# Mutating a minibinder against a septum formation-related domain-containing protein

The target is a septum formation-related domain-containing protein from Phycicoccus sp. Soil802.

Target sequence: MCIRVPEDQGFINVTVVDCRAEHQAEVMGRAALSGPKKWPGDEAMDTMALQKCREAFEPYIGLSFDESALDMDYFTADREGWQVGDRTVVCLVFDPNDDGASNRALRGVRE

Starting binder: PPPEEITLAELIIELMMNAGNAAEFALEVAAPAADDEDAPSPESAKRAFLSFRGGNPEELYEFILAILEGSGYRFSRRFRERRRERRRRRQ

Folding the sequences together gives this model.
């Protein structure tokens, strides 16, 4: 599943596209973070999300994140979602050399 | 057909529907803070989503969407910054 992300809309909408069409990220999957109801803060959220997405990366790409030339990113539940128990992180992968205009699927590429 | 814009909540639901995990996801998000008596019990939430599990995917989608409408999602700061300044680098 590949997504196109509009530049100037506050990043609230995306378009699901065929990975051969231009896109900005490929979805690796959804995972759940853990933690108490108290919002952990932006820095802790970033650390937890990246650690979780690291775990998803190797099964999806075929190399560990540390070995890969690809990069990862994410979106998560915000503070409001966290306080009502939403622990969602959606893990994304992209090729940093594509300059935000990728046109190929990355699953299993072992790069 | 031309791709249509969707919200991040809708994307999450599509991911879970495609993976066959939507019913379990619904249970997960429907019963988060069951420490207060005013919140629906975990068993009540489980029973509600199980009634959708064998039946209507559109009803399951709408049920999850209604739960997630009170939530918000955001990309990382680095994702947003990268989109602004990317390609100009060289090459």
């Amino acid at each position: 599943m590949c997504i196109r992300v509009p530049e100037d809309q506050g990043f609230i909408n995306v378009t699901v596209v065929d990975c051969r069409a231009e896109h900005q990220a490929e979805v690796m999957g959804r995972a759940a973070l853990s933690g108490p109801k108290k919002w952990p803060g932006d820095e802790a959220m970033d650390t937890m999300a990246l650690q979780k997405c690291r775990e998803a990366f190797e099964p999806y790409i075929g190399l560990s994140f540390d070995e890969s030339a690809l990069d990862m990113d994410y979106f998560t539940a915000d503070r409001e979602g966290w306080q009502v128990g939403d622990r969602t992180v959606v893990c994304l992968v992209f090729d940093p050399n594509d300059d935000g205009a990728s046109n190929r699927a990355l699953r299993g590429v072992r790069e | 057909p031309p791709p249509e814009e969707i919200t991040l909540a809708e994307l999450i639901i599509e991911l879970m529907m495609n993976a066959g995990n939507a019913a379990e996801f619904a249970l997960e998000v429907a019963a988060p803070a069951a420490d207060d008596e005013d919140a629906p019990s975990p068993e009540s939430a489980k029973r509600a989503f199980l009634s959708f599990r064998g039946g209507n995917p559109e009803e399951l989608y709408e049920f999850i969407l209604a739960i997630l409408e009170g939530s918000g999602y955001r990309f990382s700061r680095r994702f947003r910054e990268r989109r602004r300044e990317r390609r100009r680098r060289r090459q």

All structures and outcomes here are model predictions, so experiments might show something different.

## Leucine 11 to valine, leucine 68 to isoleucine, arginine 86 to lysine

Are these binder mutations bad news for binding? Yes, predicted binding suffers. Originally, helical Leu11 packs against target Met1, Ile3, Val14 and Phe75, Leu68 grazes target Asp86, and Arg86 pairs with target Glu7. The mutant cannot be placed reliably, leaving the cause open, and the starting design stays.

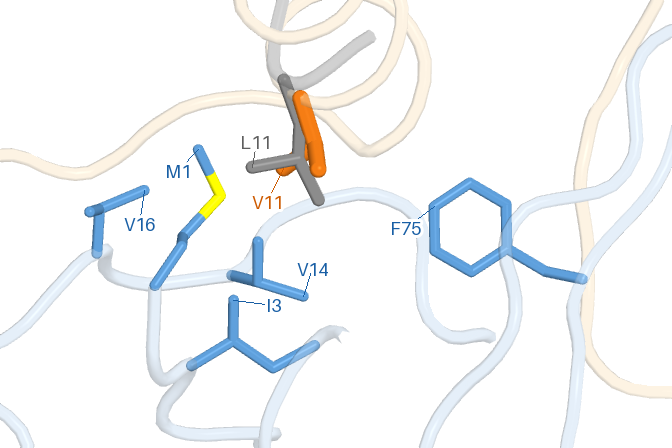
Leucine 11 to valine near target Met1, Ile3, Val14 and Phe75, with old side chains gray, new ones orange and target residues blue. In every panel, a dashed line is a polar contact in that particular model; some don't hold up in repeat predictions, and the text doesn't count them.

## Isoleucine 12 to serine

Does the binder bind better with serine in its first helix? No, the prediction is about the same. Ile12 packs against target Phe75, Thr88 and Val90, while serine only brushes target Arg30 and Thr88. That packing appears dispensable, but the mutation is not kept.

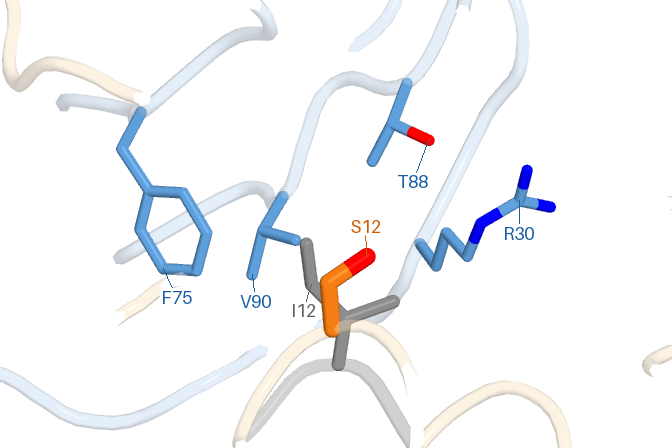
Isoleucine 12 to serine near target Arg30, Phe75, Thr88 and Val90.

## Alanine 33 to asparagine, arginine 83 to lysine

Does this mutant hold on more tightly? Seemingly not; its predicted grip stays similar. Loop residue Asn33 hardly reaches the target. In the last helix, Lys83 loses arginine's salt bridge to target Glu7 but packs against target Val5 and Glu7, suggesting that the bridge is optional. Neither mutation is kept.

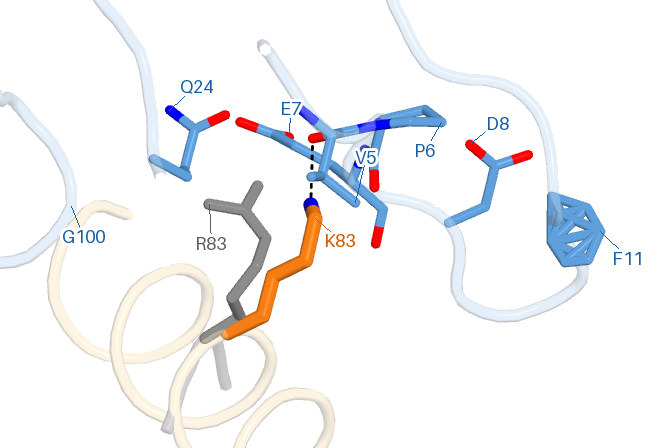
Arginine 83 to lysine near target Val5, Pro6 and Glu7.

## Tyrosine 73 to threonine, phenylalanine 75 to methionine

Is changing the second strand's aromatics bad news? Yes, modelled binding suffers. Thr73 loses tyrosine's hydrogen bond to target Asp86 and most of its packing. Met75 retains target Phe11 and Phe75 but loses target Val5, Val14 and Leu92. Either loss could matter, and the starting design stays.

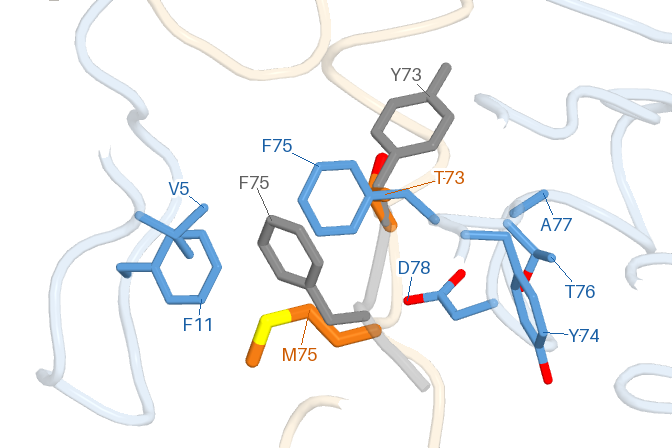
Tyrosine 73 to threonine and phenylalanine 75 to methionine near target Phe11, Phe75 and Thr76.

## Glutamate 4 to aspartate, leucine 15 to glutamine, aspartate 35 to threonine

Does the binder bind better with these mutations? No, it is predicted to bind far worse, with no dependable pose, so they are dropped. Of the original residues, only helical Leu15 makes a firm contact, with target Val27. Polar glutamine may suit that greasy spot poorly, though its effect is not isolated.

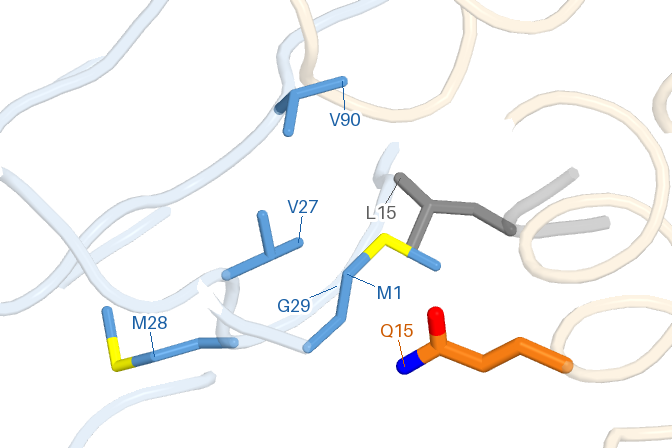
Leucine 15 to glutamine, laid onto the earlier pose, near target Met1, Val27 and Val90.

## Glutamate 4 to arginine, alanine 31 to aspartate, arginine 90 to lysine

Does this mutant hold on more tightly? Seemingly yes; its predicted grip improves. Where Glu4 scarcely touches the target, Arg4 packs against target Val16 and bonds to it backbone to backbone, extending the first strand's pairing. Lys90, in the last helix, gains a salt bridge to target Glu7, while loop position 31 still has no steady contact. The credit cannot be divided, and all three mutations enter the best design so far.

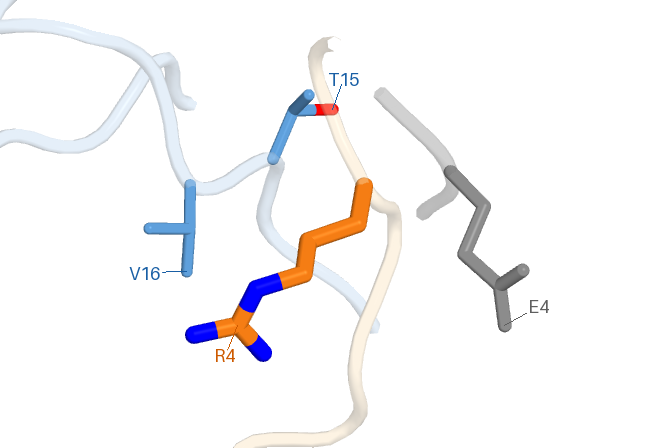
Glutamate 4 to arginine beside target Thr15 and Val16.

## Arginine 83 to valine

Is losing this charge bad news? No, good news: predicted binding rises. Arg83 hydrogen-bonds to the backbone of target Val5 and Pro6. Valine gives that up and packs against target Val5 and Phe11, while binder Phe79 gains target Leu92. A compact, nonpolar side chain probably suits this patch better than arginine or lysine. Val83 joins the best design so far.

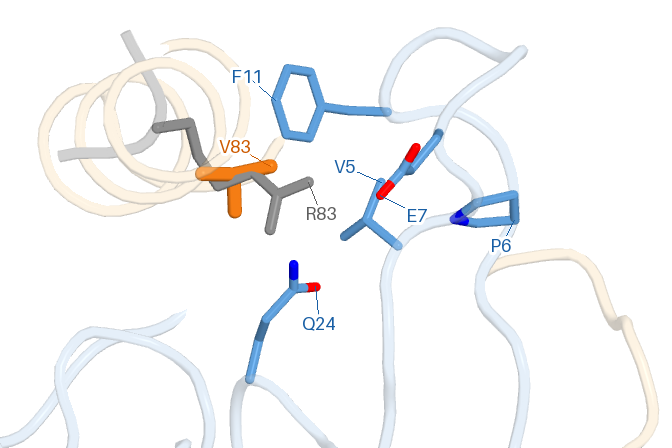
Arginine 83 to valine near target Val5, Pro6, Glu7 and Phe11.

## Phenylalanine 75 to leucine

Does the binder bind better with leucine here? No, far worse in the prediction. Binder Phe75 nestles among target Ile3, Phe11, Val14, Phe75 and Leu92. Leucine reaches only target Ile12 and Phe75, and binder Arg78 loses its salt bridges to target Asp46 and Asp73. Filling this pocket apparently takes more than a greasy side chain, so phenylalanine stays.

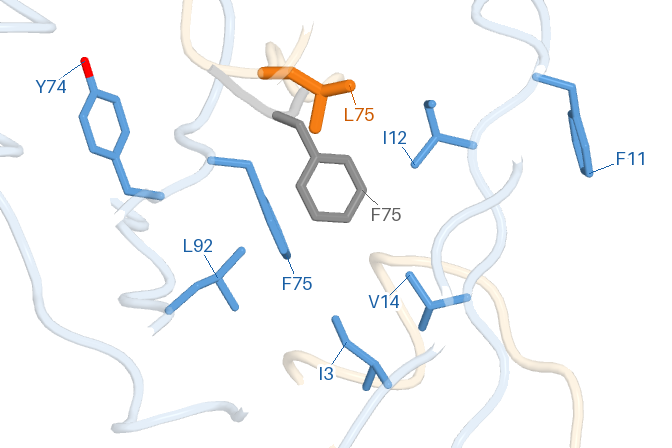
Phenylalanine 75 to leucine among target Ile3, Phe11, Val14, Phe75 and Leu92.

## Leucine 8 to threonine, tyrosine 73 to phenylalanine

Does this mutant hold on more tightly? Seemingly not; its modelled grip loosens sharply. In the first helix, Thr8 gains a backbone bond to target Ile12 but loses leucine's packing against target Val14. Phe73 lacks the hydroxyl that bonds to target Asp86 and covers less surface. Either could be responsible, and both are dropped.

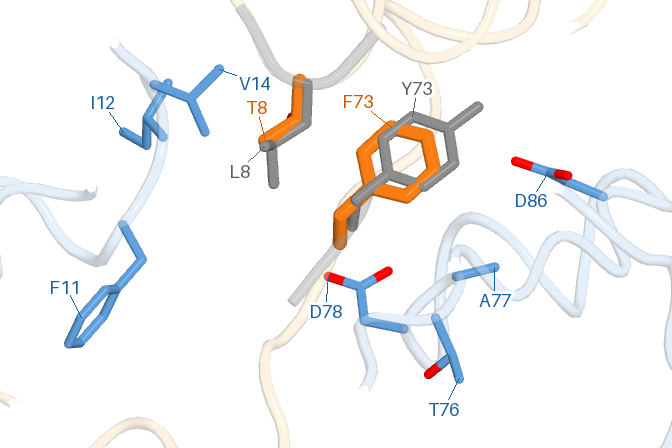
Leucine 8 to threonine and tyrosine 73 to phenylalanine near target Ile12, Val14 and Asp86.

## Glutamate 5 to asparagine, leucine 11 to isoleucine, arginine 80 to phenylalanine

Is this combination bad news? Yes, predicted binding suffers badly, and it is discarded. Beforehand, Glu5 in the first strand hydrogen-bonds to target Gln9 and Asn13, Leu11 rests on target Met1 and Phe75, and helical Arg80 lies against target Phe11. The mutant has no trustworthy pose, so contacts cannot identify the cause.

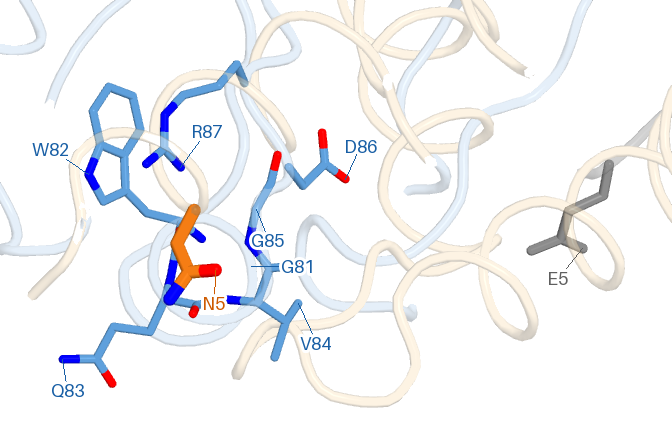
Glutamate 5 to asparagine, laid onto the earlier pose, with target Gly81 through Arg87.

## Aspartate 35 to lysine

Does the binder bind better with this loop charge reversed? No, about the same computationally. Asp35 forms a salt bridge with target Lys37, whereas lysine only skims target Gly85. The bridge seems to contribute little, and the mutation is not kept.

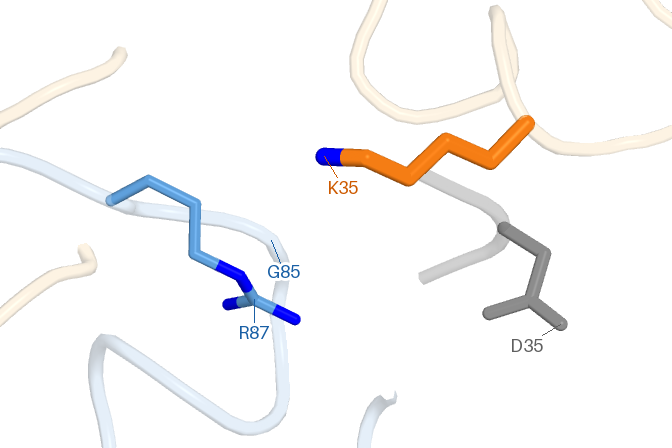
Aspartate 35 to lysine near target Gly85 and Arg87, with the old binder laid onto the new pose.

## Arginine 77 to glutamine

Does the glutamine mutant hold on more tightly? Seemingly not; its predicted grip stays similar. Neither side chain, at the start of the last helix, steadily touches the target, which probably explains the indifference. Arginine stays.

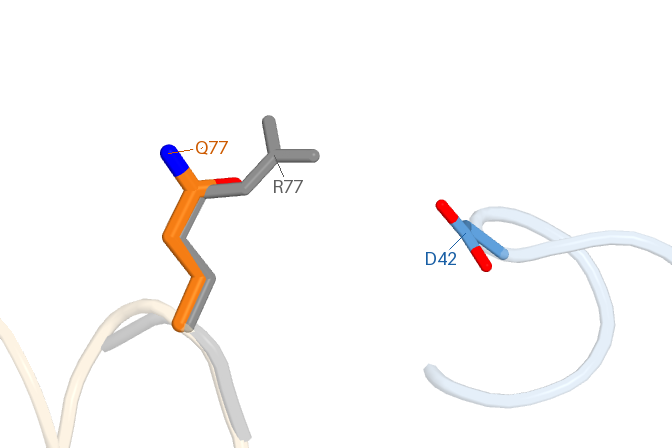
Arginine 77 to glutamine with target Asp42.

## Arginine 86 to tryptophan

Is a bulky ring in the last helix bad news? No, the predicted news is neutral. Arg86 now pairs with target Glu22 and bonds to the backbone of target Asp99. Tryptophan instead packs against target Gln24, Phe94, Asp99 and Gly100, perhaps an even trade. It is not kept.

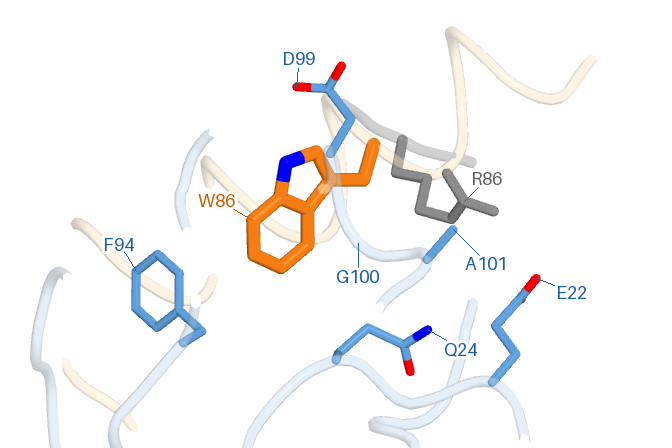
Arginine 86 to tryptophan near target Glu22, Gln24, Phe94 and Asp99.

## Leucine 8 to methionine, glycine 72 to glutamine, tyrosine 73 to glutamate

Does the binder bind better with these mutations? No, predicted binding is far worse, and they are dropped. Met8 preserves leucine's packing, but loop residue Gln72 loses glycine's backbone bond to target Asp78, and Glu73 loses all of tyrosine's contacts. Glutamate may be repelled by target Asp78 and Asp86, though the mutations are not tested separately.

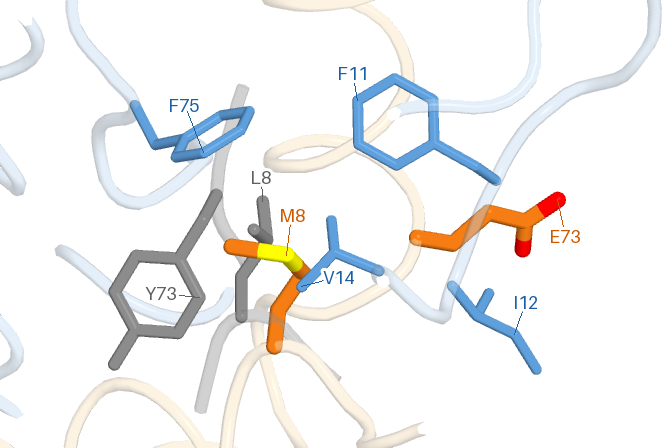
Leucine 8 to methionine and tyrosine 73 to glutamate near target Ile12, Val14 and Phe75, with the old binder laid onto the new pose.

## Leucine 15 to valine, arginine 74 to leucine, serine 76 to methionine

Does this mutant hold on more tightly? Seemingly not; its computed grip loosens greatly. The pose shifts, and the shorter Val15 loses target Met1 and Val90. Along the second strand, Leu74 and Met76 keep their backbone bonds but lose arginine's salt bridge to target Asp42 and serine's hydrogen bond to target Asp73. Backbone pairing alone seems insufficient, and none is kept.

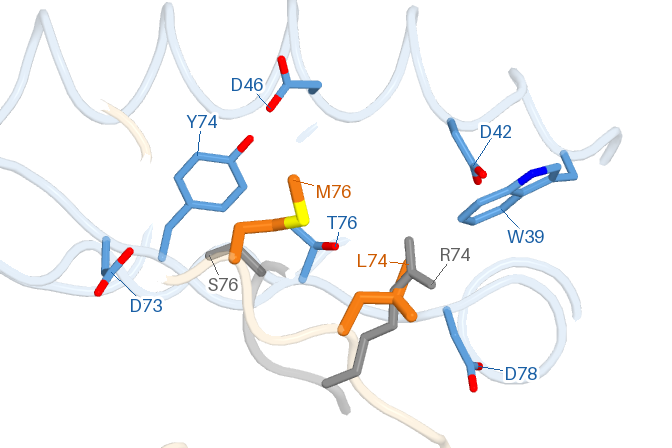
Arginine 74 to leucine and serine 76 to methionine near target Trp39, Asp42 and Asp73.

## Leucine 68 to phenylalanine

Is this swap in the fourth helix bad news? Yes, predicted binding suffers, so leucine stays. Both side chains merely graze target Asp86. Elsewhere, binder Arg87 loses a hydrogen bond and Lys90 recovers a salt bridge, but the contacts offer no clear explanation.

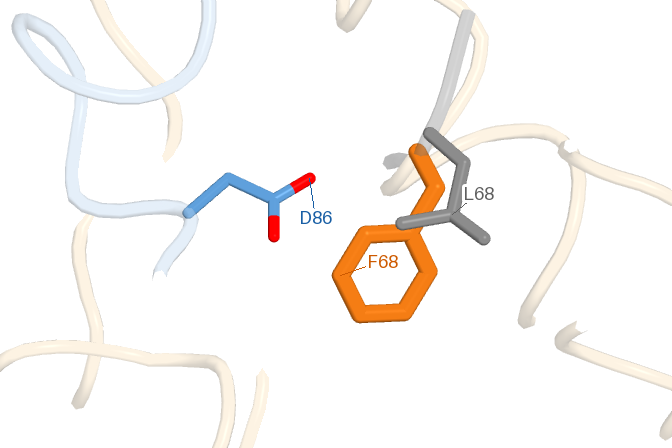
Leucine 68 to phenylalanine beside target Asp86.

## Arginine 4 to isoleucine, phenylalanine 75 to tyrosine

Does the binder bind better with this pair? No, it is predicted to bind far worse and has no reliable pose. Tyrosine's hydroxyl may fit poorly in the nonpolar pocket that binder Phe75 fills, but replacing Arg4 beside target Val16 could also contribute. Both mutations are dropped.

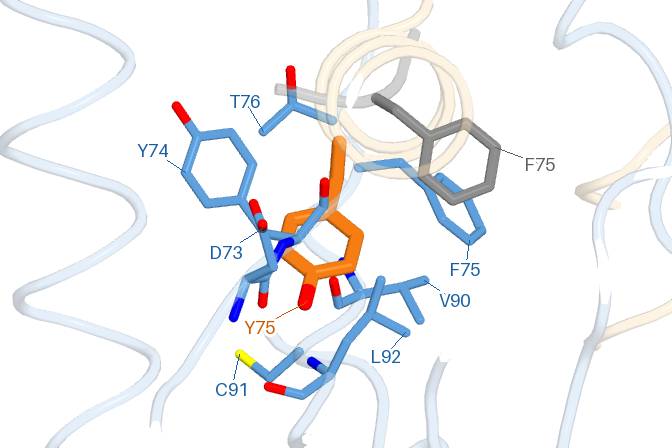
Phenylalanine 75 to tyrosine, laid onto the earlier pose, near target Phe75, Val90 and Leu92.

## Arginine 86 to glutamate

Does the glutamate mutant hold on more tightly? Seemingly not; its modelled grip stays similar. The salt bridge to target Glu22 gives way to hydrogen bonds with target Gln24 and the backbone of target Gly100. As with tryptophan, this position appears able to find other partners. Arginine stays.

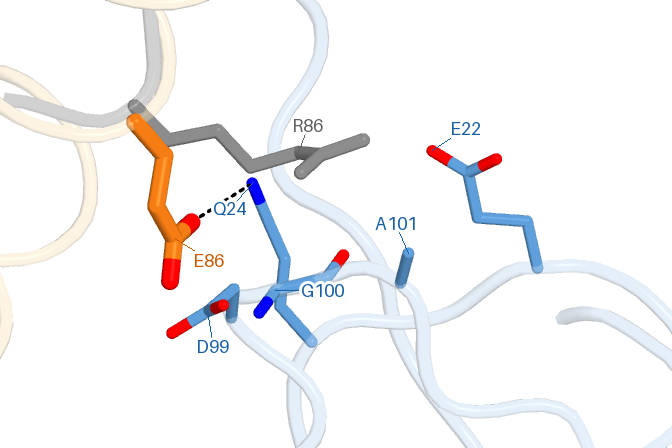
Arginine 86 to glutamate near target Glu22, Gln24 and Gly100.

## Glutamate 5 to threonine, asparagine 21 to glutamate

Are these mutations bad news? No, good news: predicted binding rises. Thr5, a residue type that favors strands, trades glutamate's hydrogen bonds to target Gln9 and Asn13 for one to target Thr15. In the second helix, Glu21 forms a salt bridge with target Arg30, where asparagine has no steady contact. Either or both may help, and both are kept.

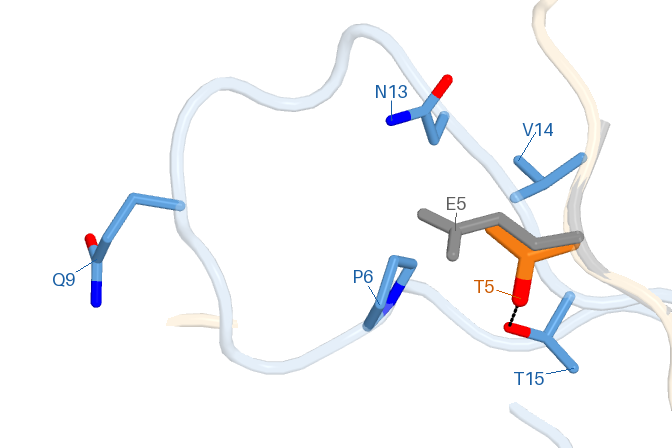
Glutamate 5 to threonine near target Gln9, Asn13 and Thr15.

## What this target wants from a binder

The best design overall carries Arg4, Thr5, Glu21, Asp31, Val83 and Lys90. It has a confidently modelled interface and is predicted to bind far better than the starting design.

Final binder: PPPRTITLAELIIELMMNAGEAAEFALEVADPAADDEDAPSPESAKRAFLSFRGGNPEELYEFILAILEGSGYRFSRRFRERVRERRRRKQ

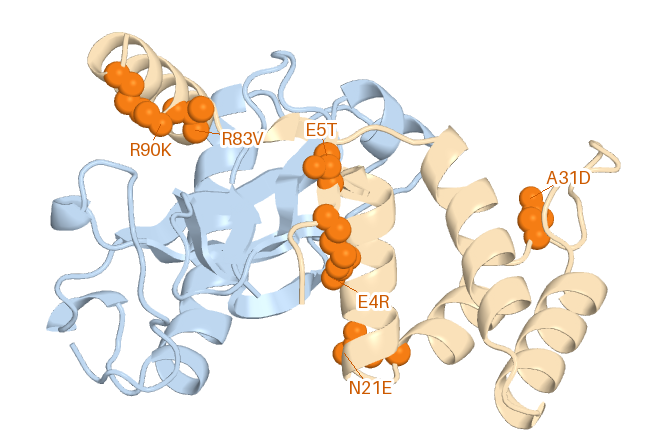
The whole final complex, with the target pale blue, the binder pale orange and side chains that differ from the start as orange spheres.

The predictions favor backbone pairing at two sites: binder residues 4 to 6 along target Val14 to Val16, and binder residues 72 to 76 along target Tyr74 to Asp78. Between them, they favor nonpolar packing, with phenylalanine at binder position 75 and compact valine at 83. Leucines at binder positions 8, 11 and 15 look worth keeping, although they are only changed in combinations.

With the same caveat, the predictions favor polar partners around that core: binder Tyr73 for target Asp86, binder Arg74 for target Asp42, binder Ser76 for target Asp73, binder Thr5 for target Thr15, and binder Glu21 for target Arg30.

Binder positions 12, 35, 77 and 86 tolerate the single mutations tried, with no predicted gain. The predictions argue against leucine at binder position 75, phenylalanine at 68, and combinations that strip the second strand of its aromatic rings or polar contacts.